# Fitting a nanobody to the molybdopterin synthase catalytic subunit

The starting design is a nanobody that lays its three binding loops, CDR1 to CDR3, across helices and a neighboring strand of a bacterial molybdopterin synthase catalytic subunit. All structures and outcomes here are computed, not measured.

Target sequence: MMIRITNEIIPIDAVLASTQDEGAGGHVHFIGTIRQEDAIEGIEYQTYLPLAQKQMESVAKEAKKKWSLKKVSVVHRVGWVPVGDAAVVIAVSGVHRKEAFAACEFMINRIKEIVPIWKEGGVKCCHHH

Starting nanobody: QVQLVESGGGLVQAGGSLRLSCAASGYTSRRYFFGWYRQAPGKERELVAGILIATGSTYYADSVKGRFTISRDNAKNTVYLQMNSLKPEDTAVYYCAAVRLYSEGWSYWGQGTQVTVSS

The two are predicted to dock like this:
Amino acid sequence: MMIRITNEIIPIDAVLASTQDEGAGGHVHFIGTIRQEDAIEGIEYQTYLPLAQKQMESVAKEAKKKWSLKKVSVVHRVGWVPVGDAAVVIAVSGVHRKEAFAACEFMINRIKEIVPIWKEGGVKCCHHH
Amino acid sequence: QVQLVESGGGLVQAGGSLRLSCAASGYTSRRYFFGWYRQAPGKERELVAGILIATGSTYYADSVKGRFTISRDNAKNTVYLQMNSLKPEDTAVYYCAAVRLYSEGWSYWGQGTQVTVSS
Repeated sequence: MMIRITNEIIPIDAVLASTQDEGAGGHVHFIGTIRQEDAIEGIEYQTYLPLAQKQMESVAKEAKKKWSLKKVSVVHRVGWVPVGDAAVVIAVSGVHRKEAFAACEFMINRIKEIVPIWKEGGVKCCHHH
Repeated sequence: QVQLVESGGGLVQAGGSLRLSCAASGYTSRRYFFGWYRQAPGKERELVAGILIATGSTYYADSVKGRFTISRDNAKNTVYLQMNSLKPEDTAVYYCAAVRLYSEGWSYWGQGTQVTVSS
């Protein structure tokens, strides 16, 4: 079970392999990449690492329990992520495909709700004049 | 766009208590992390306590664990920092800050409120 936040390129094949299980007949993977939009070349992700790690572990534990999954892995890249690179990779394995699909969808939605990762932006509030 | 207004700072004797408030407006989603940061003169700004609005999960810097409590009132769009057993080293300008998860990276900051702890 691989649950990691990293500044390095996500080792996608290793993440997928980490959920292999002889009792798993359903495997679902999600790969979120940085899309080409306008003039951007990438996105700078920031995080508060201790809380983000805790929350990602919580999401993975909840998904594994709720759907009785065999294995769950998630790796999120932070720092500079170029267009075309993966920012997040999720892998789940379950006995059958239905729980694997449901759990994978749950995980990406929940991560976006409770894991404190955000894109760098600068503008601030107006208070110092 | 989000606006944050801190209140509740002041001068207090060591061992005393203060309660800071951060009133938020312009806030249309529960996908925010709110933090109380502090900055003493000549120091970098540090996260003291944080709260995830959607879950209520909290974080505390080691220097304030057991003394400070962050909380929220979602009905009033207000985040609080209860500061107990204050020490002179807690003297700083305290900032409320908010960031929206997984969206464009606007960090929103209040103007700051001074906390001074006398010995």

The binder's Phe33, Leu52, Thr55, Tyr59 and Leu101 cover a nonpolar patch formed by target Leu51, Ile114 and Pro116. Binder Arg31 makes a salt bridge with target Glu113, while CDR3 runs beside the target strand from Ile117 to Lys119. Each new design is built on the best so far, called the baseline, and compared with it.

## The nonpolar patch and the adjoining strand

Should T55V+Y102E be avoided? Yes, predicted binding drops. In the baseline, binder Thr55 rests on target Ile114, and binder Tyr102 hydrogen-bonds to target His76 while touching Ile111, Lys112 and Ile117. The mutant cannot be placed reliably. Burying a charged glutamate beside isoleucines may be costly, though Val55 could share the blame.

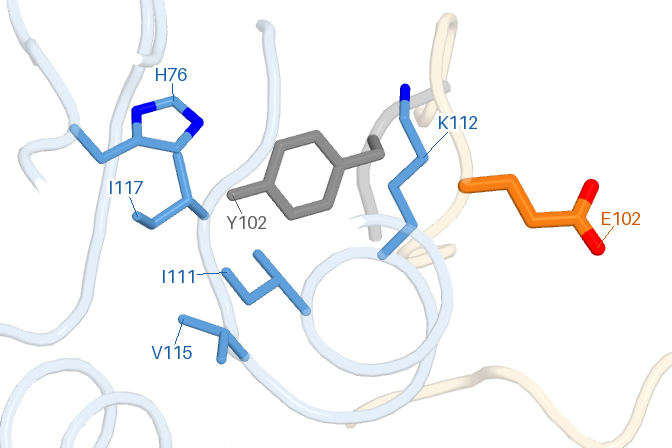
Y102E is shown with the old side chain gray, the new one orange, and target residues including His76, Ile111 and Ile117 blue. Each close-up shows one of several predicted models, with close polar atoms joined by dashes; the text goes by what most predictions agree on, which may be fewer bonds.

Does L52R+Y59R+L101R compromise binding relative to the baseline? Yes, the predicted loss is large. Binder Leu52 and Tyr59 originally meet target Leu51, and binder Leu101 covers target Ile114 and Pro116. With the arginines, no dependable arrangement emerges. Three long, charged side chains probably suit this greasy surface poorly.

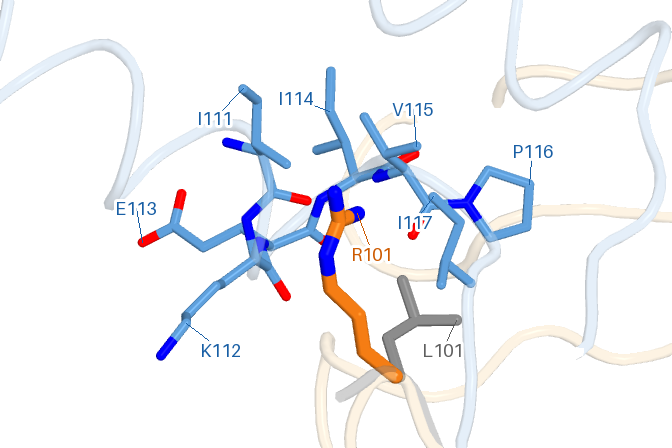
L101R is overlaid on the earlier design's pose, beside target residues Ile111 through Ile117.

Does F33W+L101R+S103P strengthen or weaken the complex? It weakens the modelled complex. Binder Phe33 and Leu101 both lean on target Pro116 in the baseline, while binder Ser103 only grazes target Lys119. The mutant's position is uncertain, so added bulk, added charge and a stiffened loop all remain possible causes.

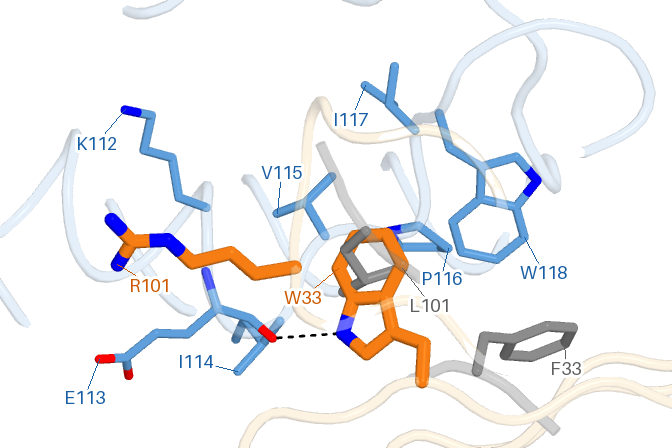
L101R and F33W appear with target Ile114, Pro116 and Trp118.

After R31P+L52I+Y102I, does binding go down? Yes, it is predicted to fall. Proline cannot keep the salt bridge to target Glu113, and isoleucine cannot make tyrosine's hydrogen bond to target His76. Without a trustworthy model of the new contacts, no single mutation can be blamed.

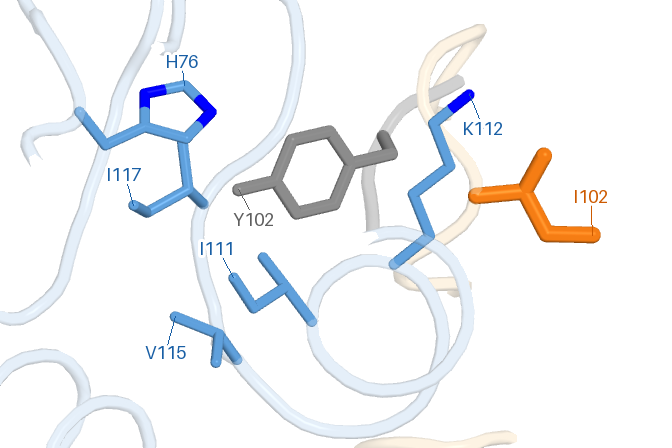
Y102I is drawn among target His76, Ile111, Lys112 and Ile117.

What does V99H+Y102G do to the strength of the complex? It strengthens it greatly in the prediction, and this design becomes the baseline. Binder His99 keeps valine's contact with target Trp118 and adds a hydrogen bond to it. Binder Gly102 gives up the tyrosine ring, but its backbone now bonds to target Lys119 as well as Ile117.

The nanobody also shifts, bringing its Phe33, Leu52 and Leu101 against target Trp118, Ile114 and Val115, respectively. Removing a bulky ring may let the whole interface settle, although the two mutations are not tested apart.

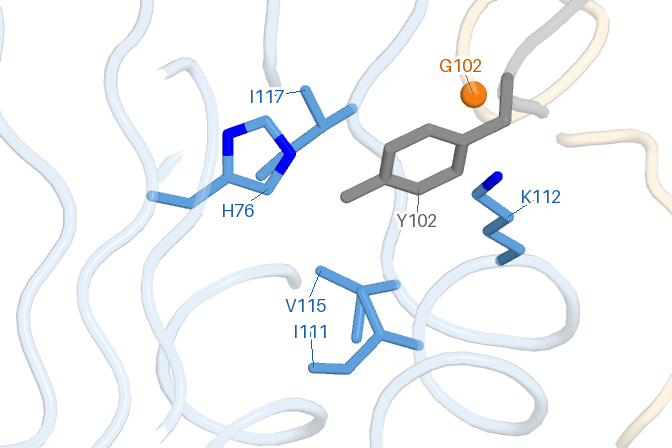
Y102G is shown beside target His76, Lys112, Val115 and Ile117.

## CDR2 and the target's helices

Should L52I+S57V be avoided? No, it boosts predicted binding, and both mutations carry forward. Binder Ile52 keeps leucine's contacts with target Leu51, Gln55 and Ile114 but loses Pro116. Binder Val57, like the serine before it, only brushes target Leu51 and Gln55. These contacts do not explain the gain.

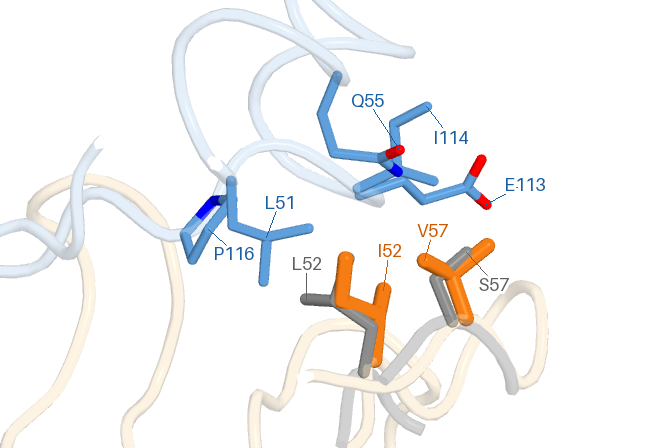
L52I and S57V appear with target Leu51, Gln55 and Ile114.

Does I52T+S103Y compromise binding relative to the baseline? Yes, computed binding falls sharply. Beforehand, binder Ile52 sits on the nonpolar patch, and binder Ser103 touches target Tyr45 and makes a backbone hydrogen bond with Lys119. The mutant has no convincing placement. Threonine may cover the patch poorly, or tyrosine may crowd CDR3.

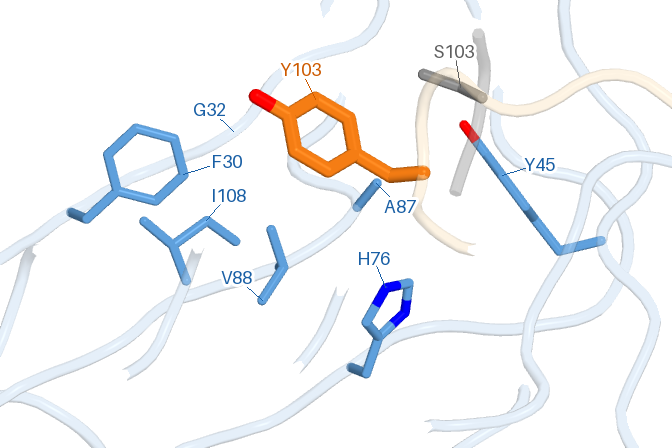
S103Y is drawn with target residues including Phe30, Tyr45 and His76.

Does I52L+G105F strengthen or weaken the complex? It weakens the predicted complex considerably. Binder Leu52 keeps isoleucine's partners and regains target Pro116, while binder Phe105, like glycine, scarcely reaches target Lys119. The contacts offer no clear cause. Since an earlier baseline accommodates Leu52, one suspicion is that the loop needs glycine's flexibility at 105.

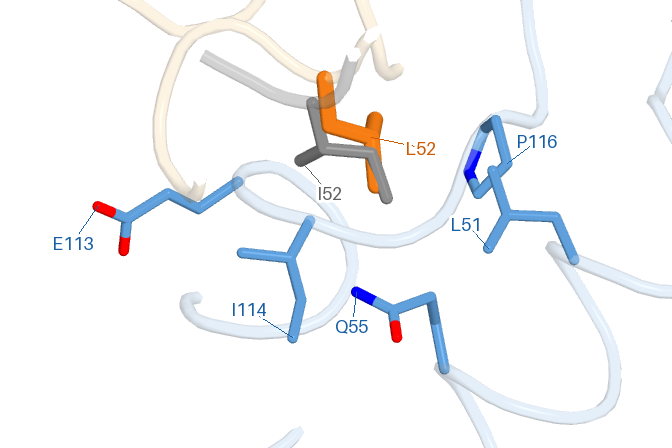
I52L is shown against target Leu51, Gln55, Ile114 and Pro116.

After Y59S, does binding go down? No, predicted binding rises instead, and Ser59 joins the baseline. The binder's tyrosine only skims target Leu51 at this stage, whereas serine nestles against target Tyr48 and Leu51 and hydrogen-bonds to Tyr48. This lone mutation earns the credit, perhaps because a smaller side chain allows a closer approach.

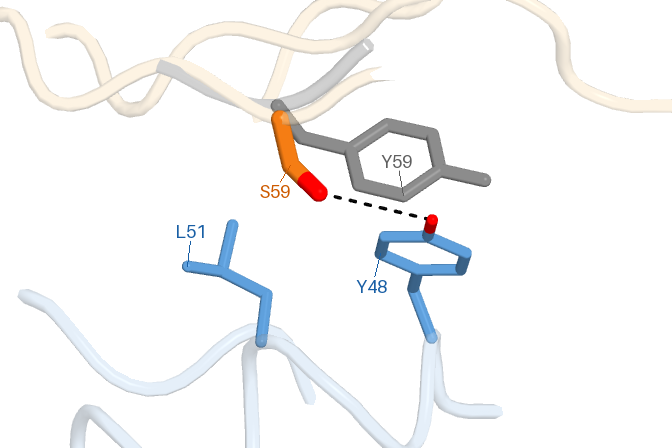
Y59S appears beside target Tyr48 and Leu51.

What does R31K do to the strength of the complex? Nothing notable in the prediction, so the binder keeps Arg31. Both side chains lie against target Glu113, and both are long and positive, which plausibly makes them interchangeable here.

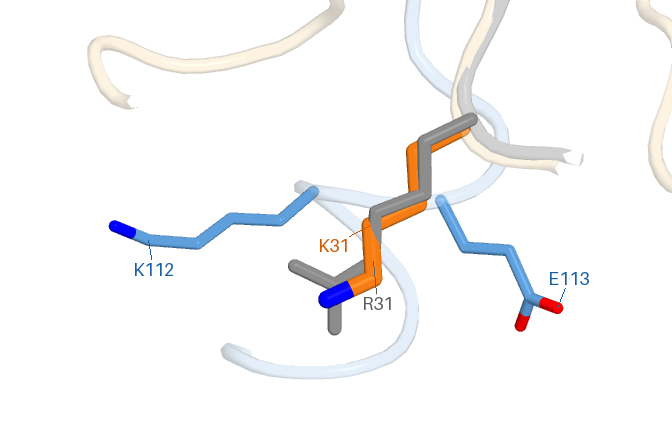
R31K is drawn with target Lys112 and Glu113.

Should I52Y+G105W be avoided? Yes, expected binding drops steeply. Large rings replace binder Ile52, which fits against target Leu51, Gln55 and Ile114, and binder Gly105, which hardly meets the target. Crowding or a distorted loop could be responsible, but the new complex is too uncertain to tell.

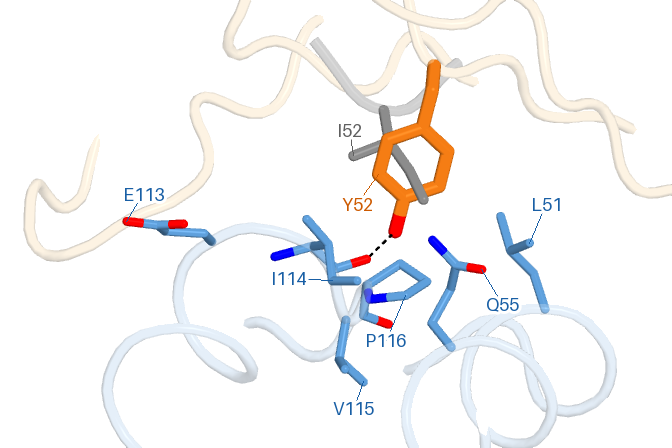
I52Y is shown with target Leu51, Gln55, Ile114 and Pro116.

## CDR3 around target Lys112 and Lys119

Does R31K+W106G compromise binding relative to the baseline? No, predicted binding roughly matches it, and neither mutation is kept. Binder Lys31 still touches target Glu113. Binder Gly106 trades tryptophan's packing against target Lys119 and Val123 for a backbone-to-backbone hydrogen bond with Lys119.

Nearby, binder Gly102 switches its backbone bond from target Ile117 to Lys112, binder Ser103 also bonds to that lysine, and binder Leu101 reaches target Trp118. Because R31K alone is neutral, the gains and losses from W106G seem to cancel.

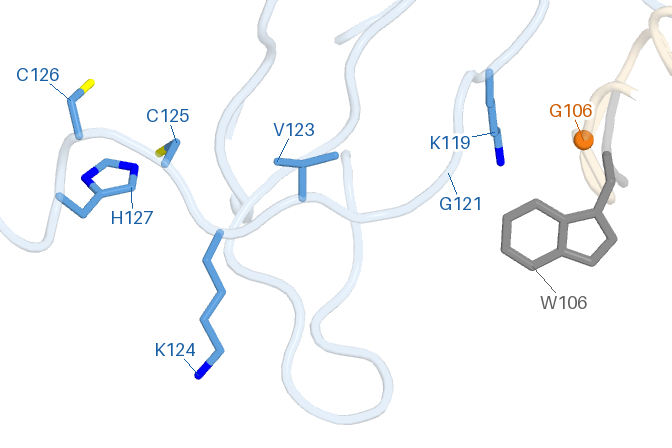
W106G appears with target Lys119, Val123 and neighboring residues.

Does G102F+G105A strengthen or weaken the complex? It weakens the modelled complex severely. Binder Phe102 retains glycine's backbone bond with target Ile117 and adds packing against target His76, Ile111, Lys112, Val115 and Ile117. Yet binder Ala105 makes no lasting contact, binder Ser103 and Trp106 lose their hold on target Lys119, and binder Glu104 approaches the similarly charged target Glu37. Replacing either glycine may reshape the loop at a cost that extra packing cannot repay.

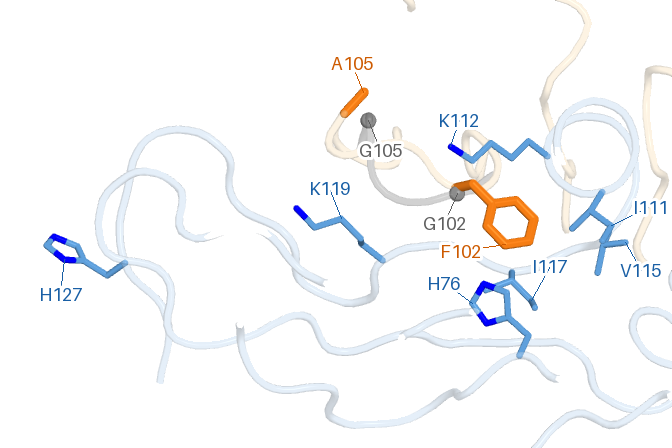
G102F and G105A are drawn with target residues including His76, Ile117 and Lys119.

After A54L+S103D+W106G, does binding go down? No, it goes up in the prediction, making this design the baseline. Binder Leu54 touches target Glu113, as alanine does. Binder Asp103 keeps serine's backbone bond with target Lys119 and forms a salt bridge with target Lys112. Binder Gly106 again swaps side-chain packing for a backbone bond with target Lys119, and binder Gly102 again turns to target Lys112.

Since W106G looks neutral earlier, the new charge pair is an appealing explanation, though Leu54 or the combination may contribute.

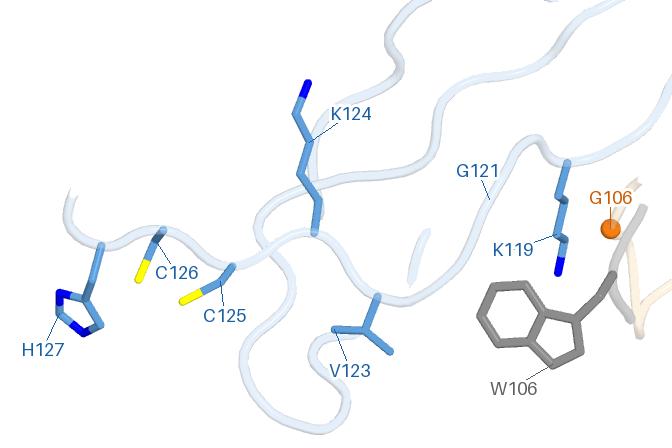
W106G is shown beside target Lys119, Gly121 and Val123.

What does S59G+D103V do to the strength of the complex? It weakens predicted binding, so the baseline stands. Binder Gly59 retains only a faint touch on target Tyr48 and Leu51. Binder Val103 keeps the packing on target Lys112 and the backbone bond with Lys119, but cannot form the salt bridge. Despite some new contacts elsewhere, binder Phe33, Ile52 and Leu101 each lose a nonpolar partner. Either mutation could account for the decline.

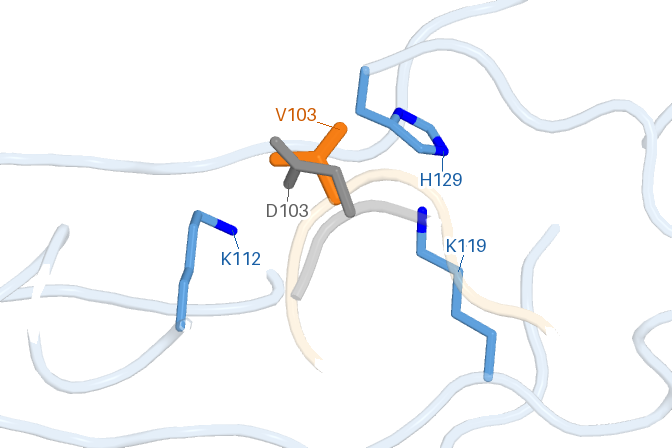
D103V appears with target Lys112, Lys119 and His129.

## The interface as a whole

The best design carries L52I+A54L+S57V+Y59S+V99H+Y102G+S103D+W106G. Its interface is modelled with confidence, and it is predicted to bind far better than the start.

Final sequence: QVQLVESGGGLVQAGGSLRLSCAASGYTSRRYFFGWYRQAPGKERELVAGIIILTGVTSYADSVKGRFTISRDNAKNTVYLQMNSLKPEDTAVYYCAAHRLGDEGGSYWGQGTQVTVSS

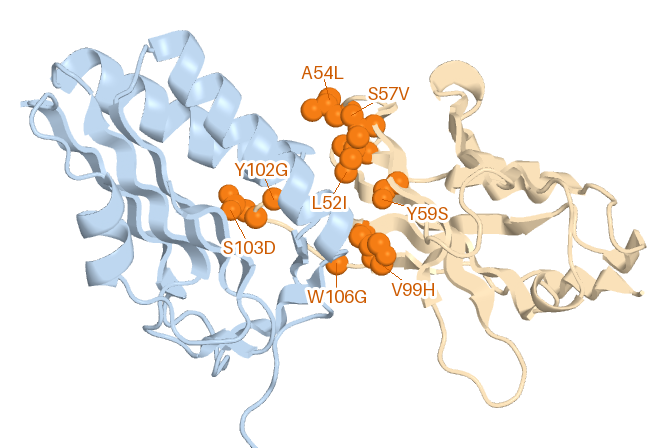
The final complex is shown with the target pale blue, the binder pale orange, and side chains that differ from the start as orange spheres.

The predictions favor nonpolar side chains at binder 33, 52 and 101, here phenylalanine, isoleucine and leucine, covering target Leu51, Ile114, Pro116 and Trp118. Around this core, they favor a small serine at binder 59 beside target Tyr48, and accept arginine or lysine at binder 31 opposite target Glu113. With less certainty, because the mutations come in groups, they favor a hydrogen-bonding histidine at binder 99 for target Trp118 and an acidic residue at binder 103 for target Lys112.

Along CDR3, the favored design uses its backbone, with Gly102 and Gly106 bonding to target Lys112 and Lys119, although tryptophan also serves at 106. The predictions disfavor combinations that put arginine on the nonpolar patch, threonine or tyrosine at binder 52, or larger residues in place of the binder's glycines at 102 and 105.